Client: The target is the ribosome-associated translation inhibitor RaiA, from a candidate division TA06 bacterium, possibly just one domain of it. Its sequence is: MKNKLELTARHFDLTDNIRDFVEKKLTKFDKHNKYIINMRMVLEQENNRNHVELTIKTRDTIFSSKDEGYDLYISIDNVVDKMHSQLFKHRELFETRRKSS

The starting minibinder is: DLAELRAEIERAAKEVLSRPEEDLQAAMQDFAQRYYPFFVELDDDDSPEARRVKRLLKRYSREFDRRAEQ

The predicted pose of the binder on its target:
């Protein structure tokens, strides 16, 4: 999965600790690997805030989640949780299409 | 001791929020440096007490963000 990840940091240095944390959190999407085309996460610092956006492009549609916060790692966890909820809901639709074919 | 840590975080967060506006930014930064590293440290711990600590940190992080925007 990590070879499908584009990770960008704006206005600060992307450390190994941040990259490792992101990659660890995104492993929960490994079960969707064949469905996912790519993932993009953008990390940005602006005026005492961390902004995190995660976009997952799939064969059917594009999913997006955002979070703003005082702590970067907490915001990363939040966007991953929000994305997981979206994909879980969509997975039911995906499973239904496979069963009906 | 995760129960003791949770109680410490609660007390510390309330103390930060009771500070005058001029001290608030510095107090929030000190809190963040002291306590937010536990979010990463406990990430793989699925025990009920670890989950409560992580939830508490996420809750106060959101509250602090709200105060910083004012």
């Amino acid at each position: 999965m990590k070879n499908k990840l584009e990770l960008t940091a704006r206005h600060f240095d992307l450390t190994d600790n941040i990259r490792d944390f992101v990659e660890k959190k995104l492993t929960k999407f490994d079960k969707h690997n064949k469905y996912i085309i790519n993932m993009r996460m953008v990390l940005e610092q602006e005026n005492n805030r961390n902004h995190v956006e995660l976009t997952i492009k799939t064969r059917d549609t594009i999913f997006s989640s955002k979070d703003e916060g005082y702590d970067l790692y907490i915001s990363i966890d939040n966007v991953v949780d929000k994305m997981h909820s979206q994909l879980f809901k969509h997975r039911e639709l995906f499973e239904t299409r496979r069963k009906s074919s | 001791d995760l129960a003791e840590l949770r109680a410490e975080i609660e007390r510390a967060a309330k103390e930060v929020l009771s500070r005058p506006e001029e001290d608030l930014q510095a107090a929030m930064q000190d809190f963040a440096q002291r306590y937010y590293p536990f979010f990463v440290e406990l990430d793989d711990d699925d025990s009920p007490e670890a989950r409560r600590v992580k939830r508490l940190l996420k809750r106060y992080s959101r509250e602090f963000d709200r105060r910083a925007e004012q």

Where does it sit?

Consultant: Every structure and outcome here is a computational prediction, with no assay behind it. The site spans target helices bearing Phe21, Lys24, Lys25, Tyr73, Ile74, Asp77 and Asp81, and a loop bearing Tyr70 and Asp71. The binder faces it with helices 2 and 3 and the loop between them. Each step is compared with the baseline, the best design so far.

Client: What does D43H do in the binder's loop?

Consultant: It ranks lower. Asp43 rests on the target's Phe21 and forms salt bridges with Lys24 and Lys25. The histidine variant has no reliable pose, so its contacts are unknown, but losing the negative charge beside those lysines is a plausible cause.

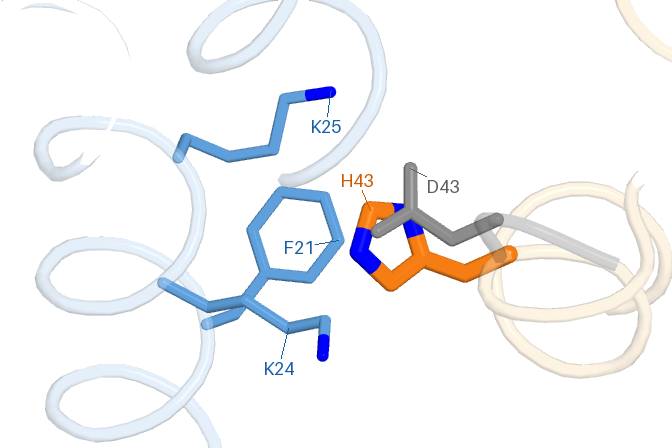
D43H beside the target's Phe21, Lys24 and Lys25, with the old side chain gray, the new one orange and target residues blue. Only one of the repeated predictions is pictured each time, with dashes for its possible hydrogen bonds; the text goes by what most predictions agree on, which may be fewer bonds.

Client: And A32L, in helix 2?

Consultant: The ranking is essentially unchanged, so the baseline stays. Ala32 only grazes the target's Tyr70. Leucine packs against that ring, but the binder's Tyr36 loses its own contact there, so one interaction may simply replace another.

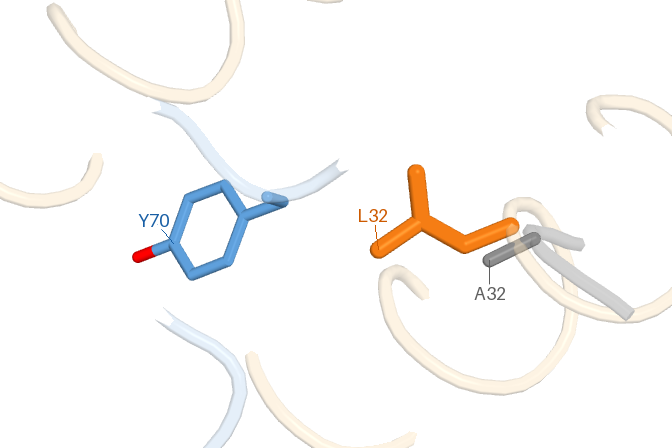
A32L beside the target's Tyr70.

Client: How about L57S, in helix 3?

Consultant: It underperforms in silico. Leu57 hardly reaches the target's Ile74, and the serine variant cannot be placed with confidence. So faint a contact explains little. Leucine may instead support the binder's own fold, which a small polar residue would do poorly.

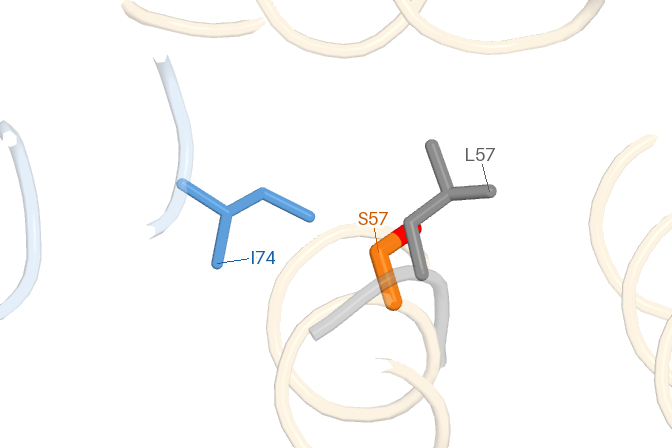
L57S beside the target's Ile74.

Client: What comes of V40K, in helix 2?

Consultant: It ranks far higher and becomes the baseline. Valine and lysine both pack against the target's Phe21 and Tyr73, so the partners alone don't explain the gain. Lysine's long hydrocarbon stem may fit along those rings better while its charged tip stays in water.

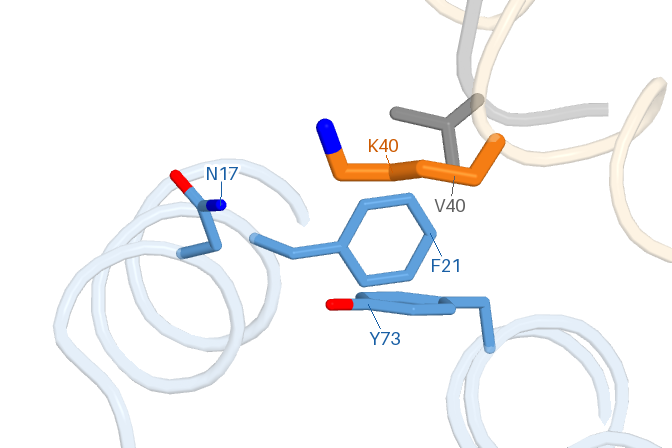
V40K with the target's Asn17, Phe21 and Tyr73.

Client: What about Q29E/A32V, both in helix 2?

Consultant: The modelled interface deteriorates sharply. In this baseline, Gln29 and Ala32 both lie against the target's Tyr70. Val32 keeps that contact, while Glu29 leaves the ring and merely brushes the target's Asn48. Crowding by the branched valine is possible, but this step cannot separate the mutations.

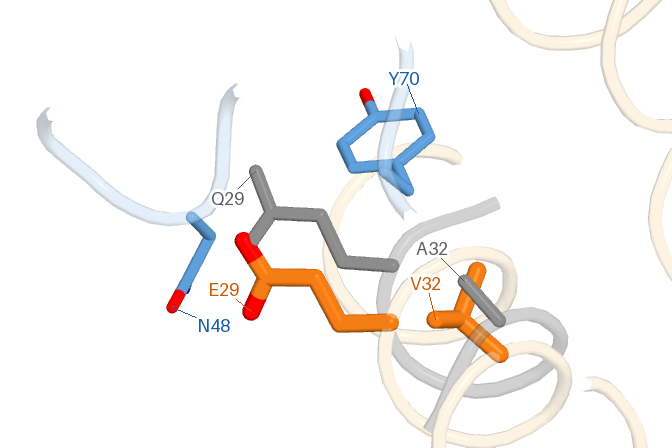
Q29E/A32V with the target's Asn48 and Tyr70.

Client: And M28D/D44E, in helix 2 and the loop?

Consultant: The pair is predicted to destabilize the complex greatly. Met28 packs against the target's Tyr70 and Asp44 pairs with its Lys24, but the variant yields no trustworthy pose. Replacing a greasy side chain with a short acid looks harsher than lengthening an acid, though either could contribute.

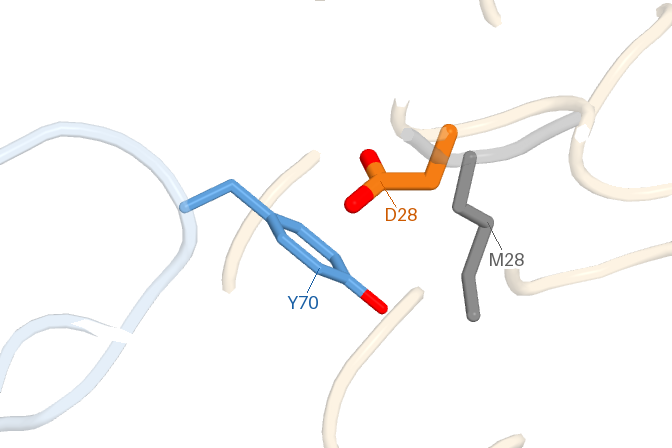
M28D beside the target's Tyr70, with the variant laid onto the earlier design's pose.

Client: What does A32L do with Lys40 in place?

Consultant: Here it ranks far lower. Leucine touches the target's Tyr70, as alanine already does, but the binder's Gln29 and Tyr36 both lose that ring. I infer that once alanine sits against Tyr70, extra bulk displaces its neighbours. A mutation tolerated in one baseline can be costly in another.

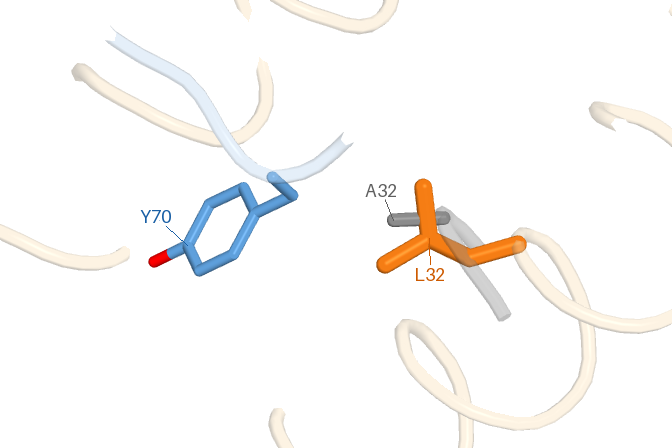
A32L next to the target's Tyr70.

Client: How does Y36Q fare, in helix 2?

Consultant: It underperforms in silico. Tyr36 lies against the target's Tyr70, Asp71 and Ile74. Glutamine keeps Asp71 and reaches Tyr73, but gives up Tyr70 and Ile74, while the binder's Lys40 shifts from Phe21 to Asn17. A flexible amide probably covers this patch less well than a flat ring.

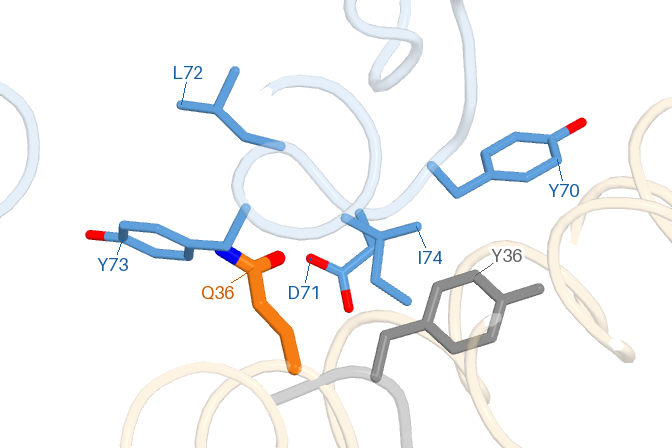
Y36Q with the target's Tyr70, Asp71, Leu72, Tyr73 and Ile74.

Client: And K40A?

Consultant: It ranks lower. Alanine retains the target's Tyr73 but loses Phe21, which the binder's Phe39 now touches instead. Since both alanine and valine trail lysine, length seems useful here, although a role for the charge isn't excluded.

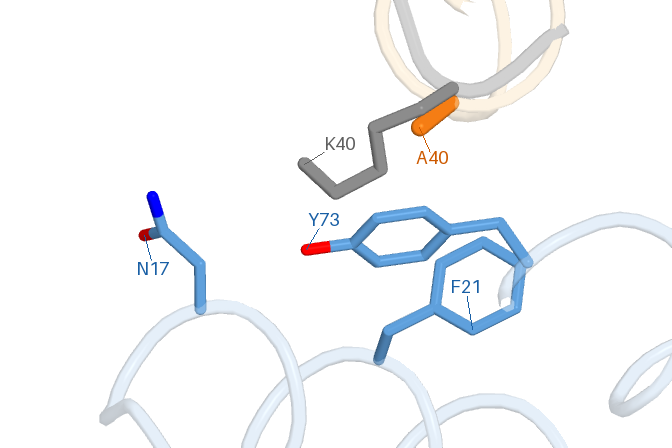
K40A with the target's Asn17, Phe21 and Tyr73.

Client: What happens with P37E, also in helix 2?

Consultant: The modelled interface deteriorates markedly. Pro37 just skims the target's Asp71, and glutamate makes no lasting contact. Elsewhere, the binder's Gln29 leaves Tyr70 as Phe64 and Ala68 move onto it. The direct contacts don't account for the loss. Proline may shape the helix, or an acid may be unwelcome near Asp71.

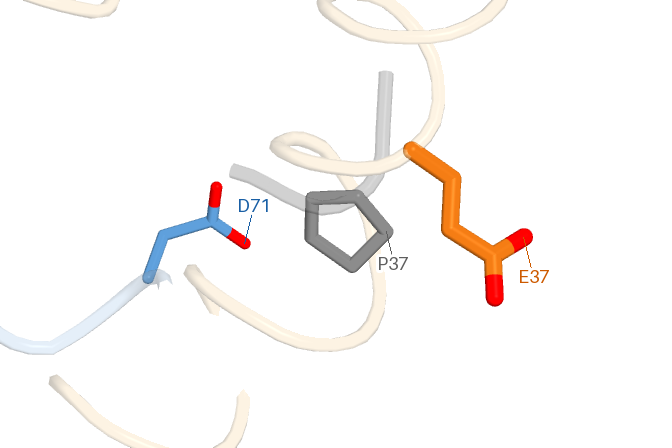
P37E beside the target's Asp71.

Client: What about Y36F?

Consultant: It is predicted to stabilize the complex, and it joins Lys40 in the baseline. Phenylalanine keeps tyrosine's contacts with the target's Tyr70, Asp71 and Ile74, while the binder's Phe64 gains Tyr70 and Gln29 loses it. Taken with the glutamine result, this suggests the ring is what matters, and the hydroxyl may be awkward to bury.

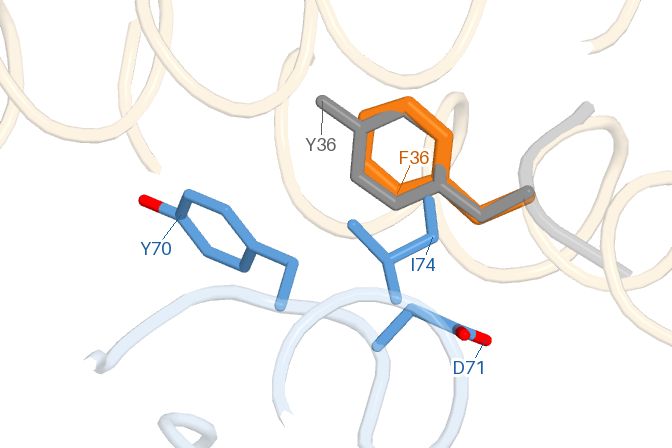
Y36F with the target's Tyr70, Asp71 and Ile74.

Client: And F36A/K58E, across helices 2 and 3?

Consultant: That ranks far lower. Ala36 keeps only the target's Asp71, losing Tyr70 and Ile74. Lys58 forms salt bridges with the target's Asp77 and Asp81 and a hydrogen bond with Asn78. Glu58 loses these, touches Ile74 and brings its negative charge near Asp77. Both lost packing and repulsion probably hurt, in unknown shares.

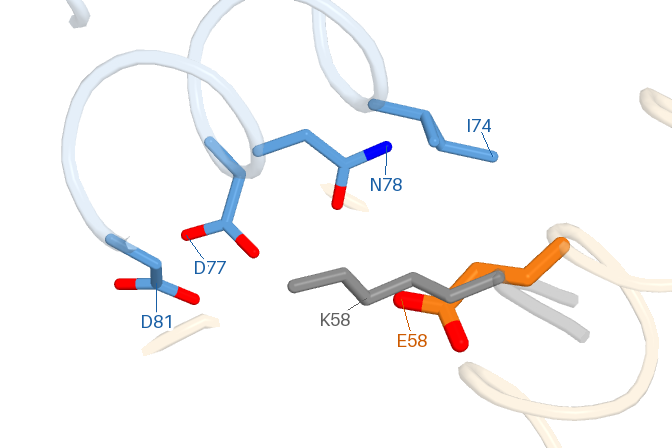
K58E with the target's Ile74, Asp77, Asn78 and Asp81.

Client: How does D43H do on the current baseline?

Consultant: It underperforms again, this time with a pose to inspect. His43 still rests on the target's Phe21, but the salt bridges to Lys24 and Lys25 vanish, and the binder's Lys40 slips off Phe21. A mostly neutral histidine apparently cannot stand in for the acid.

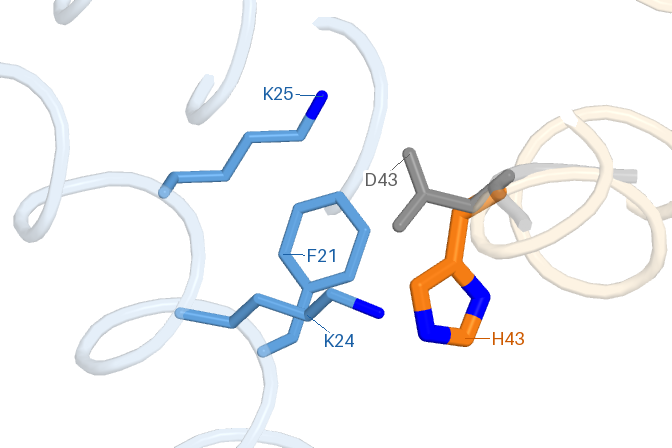
D43H with the target's Phe21, Lys24 and Lys25.

Client: What of F64H/A68G, in helix 3?

Consultant: The modelled interface deteriorates greatly. His64 stays against the target's Tyr70, as Phe64 does. Gly68 loses alanine's faint contact with Arg49 and Tyr70, and the binder's Gln25 no longer hydrogen-bonds to Tyr70. A more polar ring could pack less well, and glycine could loosen the helix, but neither is tested alone.

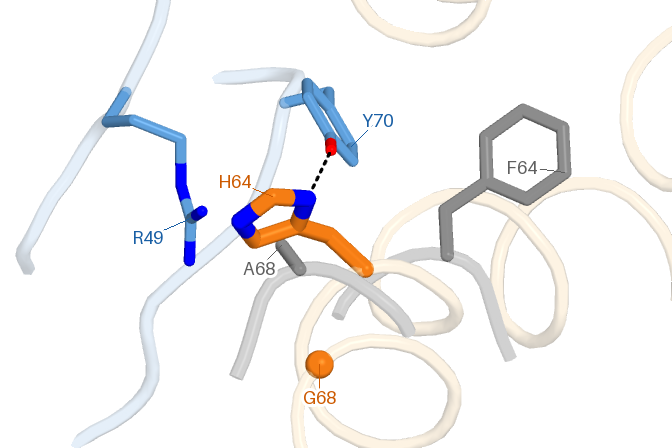
F64H/A68G with the target's Arg49 and Tyr70.

Client: And Q29E by itself?

Consultant: It ranks about level, so the baseline holds. Gln29 now packs against the target's Asn48 and hydrogen-bonds to it. Glutamate does both and also touches Tyr70. This casts suspicion on A32V in the earlier pair, although the baseline has changed since.

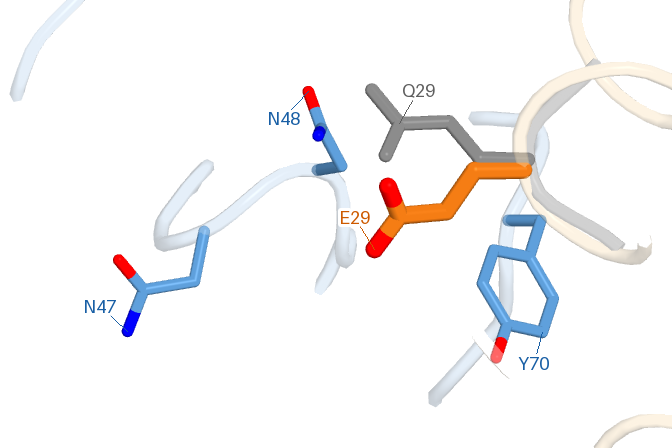
Q29E with the target's Asn47, Asn48 and Tyr70.

Client: What about Q29A?

Consultant: The predicted stability is much the same, and Gln29 stays. Alanine gives up the hydrogen bond and only grazes the target's Asn48 and Tyr70. That bond seems worth little, perhaps because water can satisfy the same groups.

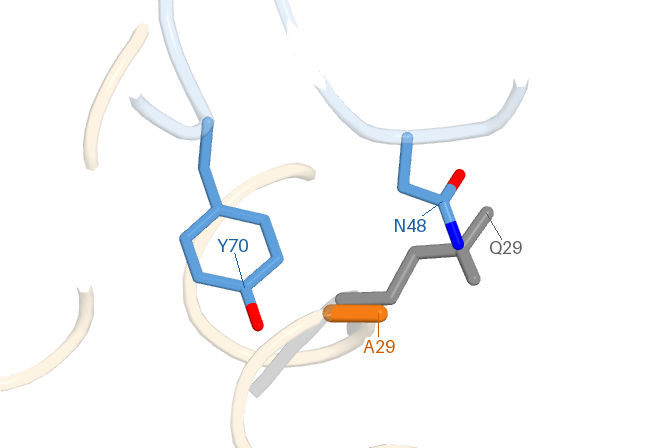
Q29A with the target's Asn48 and Tyr70.

Client: What does S61D/D65V do in helix 3?

Consultant: It outperforms in silico, and both mutations enter the baseline. Ser61 packs against the target's Ile74. Asp61 keeps that contact, adds Gly69 and hydrogen-bonds to the backbone of Tyr70, despite lying near the target's Asp67.

Asp65 pairs with the target's Arg49 but also sits near Glu68. Val65 trades both for packing on Tyr70, which the binder's Ala32 now leaves. The backbone bond and nonpolar contact may outweigh the lost salt bridge, but neither mutation can be credited separately.

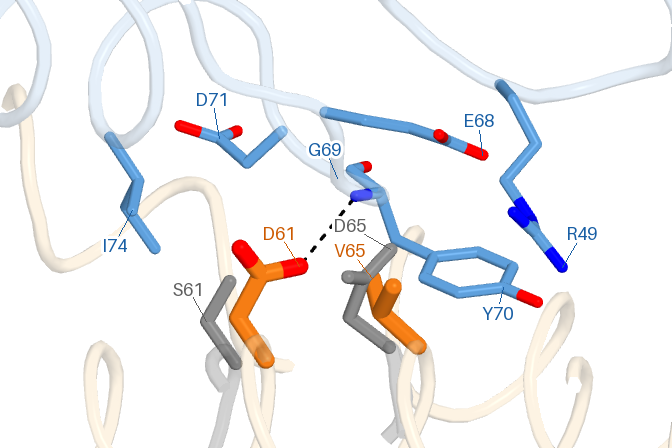
S61D/D65V with the target's Arg49, Glu68, Gly69, Tyr70, Asp71 and Ile74.

Client: And F39G/V65M, in helices 2 and 3?

Consultant: It ranks lower, leaving the baseline as it is. Phe39 packs against the target's Tyr73, Ile74 and Asp77, and glycine holds none of them. Met65 keeps Tyr70 and extends to Arg49, Glu68 and Gly69. Losing the ring and putting glycine in a helix seems the likelier cause, but methionine's own effect is unknown.

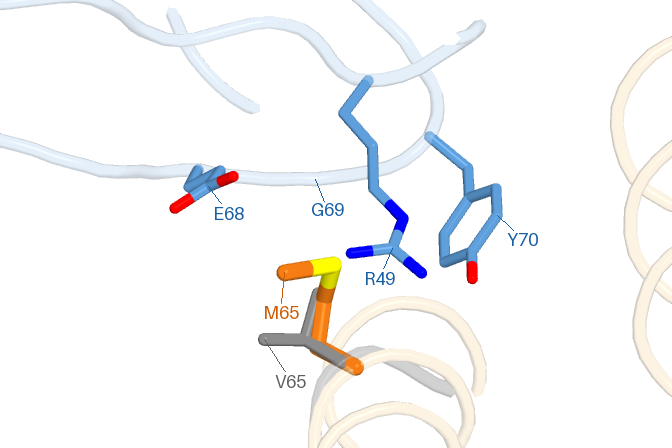
V65M with the target's Arg49, Glu68, Gly69 and Tyr70.

Client: Which design is best overall?

Consultant: The one carrying Y36F/V40K/S61D/D65V. It ranks far higher than the start, with a confidently predicted interface. Its sequence is: DLAELRAEIERAAKEVLSRPEEDLQAAMQDFAQRYFPFFKELDDDDSPEARRVKRLLKRYDREFVRRAEQ

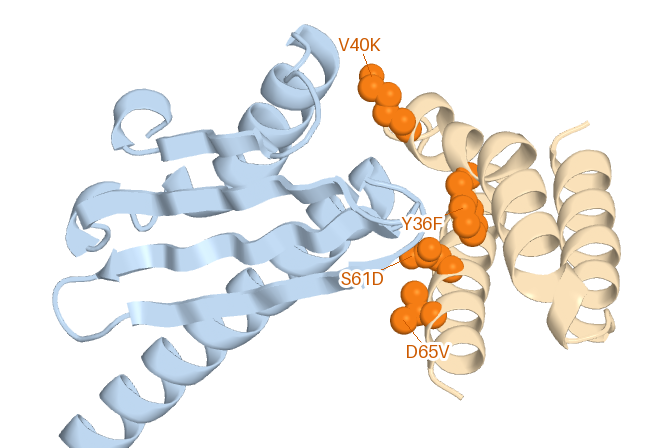
The final complex, with the target pale blue, the binder pale orange and side chains that differ from the start as orange spheres.

Client: So what does this target want from a binder?

Consultant: The predictions favor nonpolar cover for the target's Tyr70, Tyr73 and Ile74. Phenylalanine is the preferred residue tried at binder position 36, and long-stemmed Lys40 suits Phe21 and Tyr73. Met28, Phe39 and Phe64 also look worth keeping, though they change only in paired mutations.

Around that packing, they favor complementary charges: binder Asp43 and Asp44 toward the target's Lys24 and Lys25, and binder Lys58 toward Asp77 and Asp81. Asp61 and Val65 are favored as a pair, meeting the backbone and ring of the target's Tyr70. Binder position 29 appears tolerant.

They argue against extra bulk at binder position 32, shortening Lys40, removing the charge at 43 and probably reversing it at 58. Pro37 and Leu57 are best left alone too, since replacing either is predicted to destabilize the complex even though each hardly meets the target.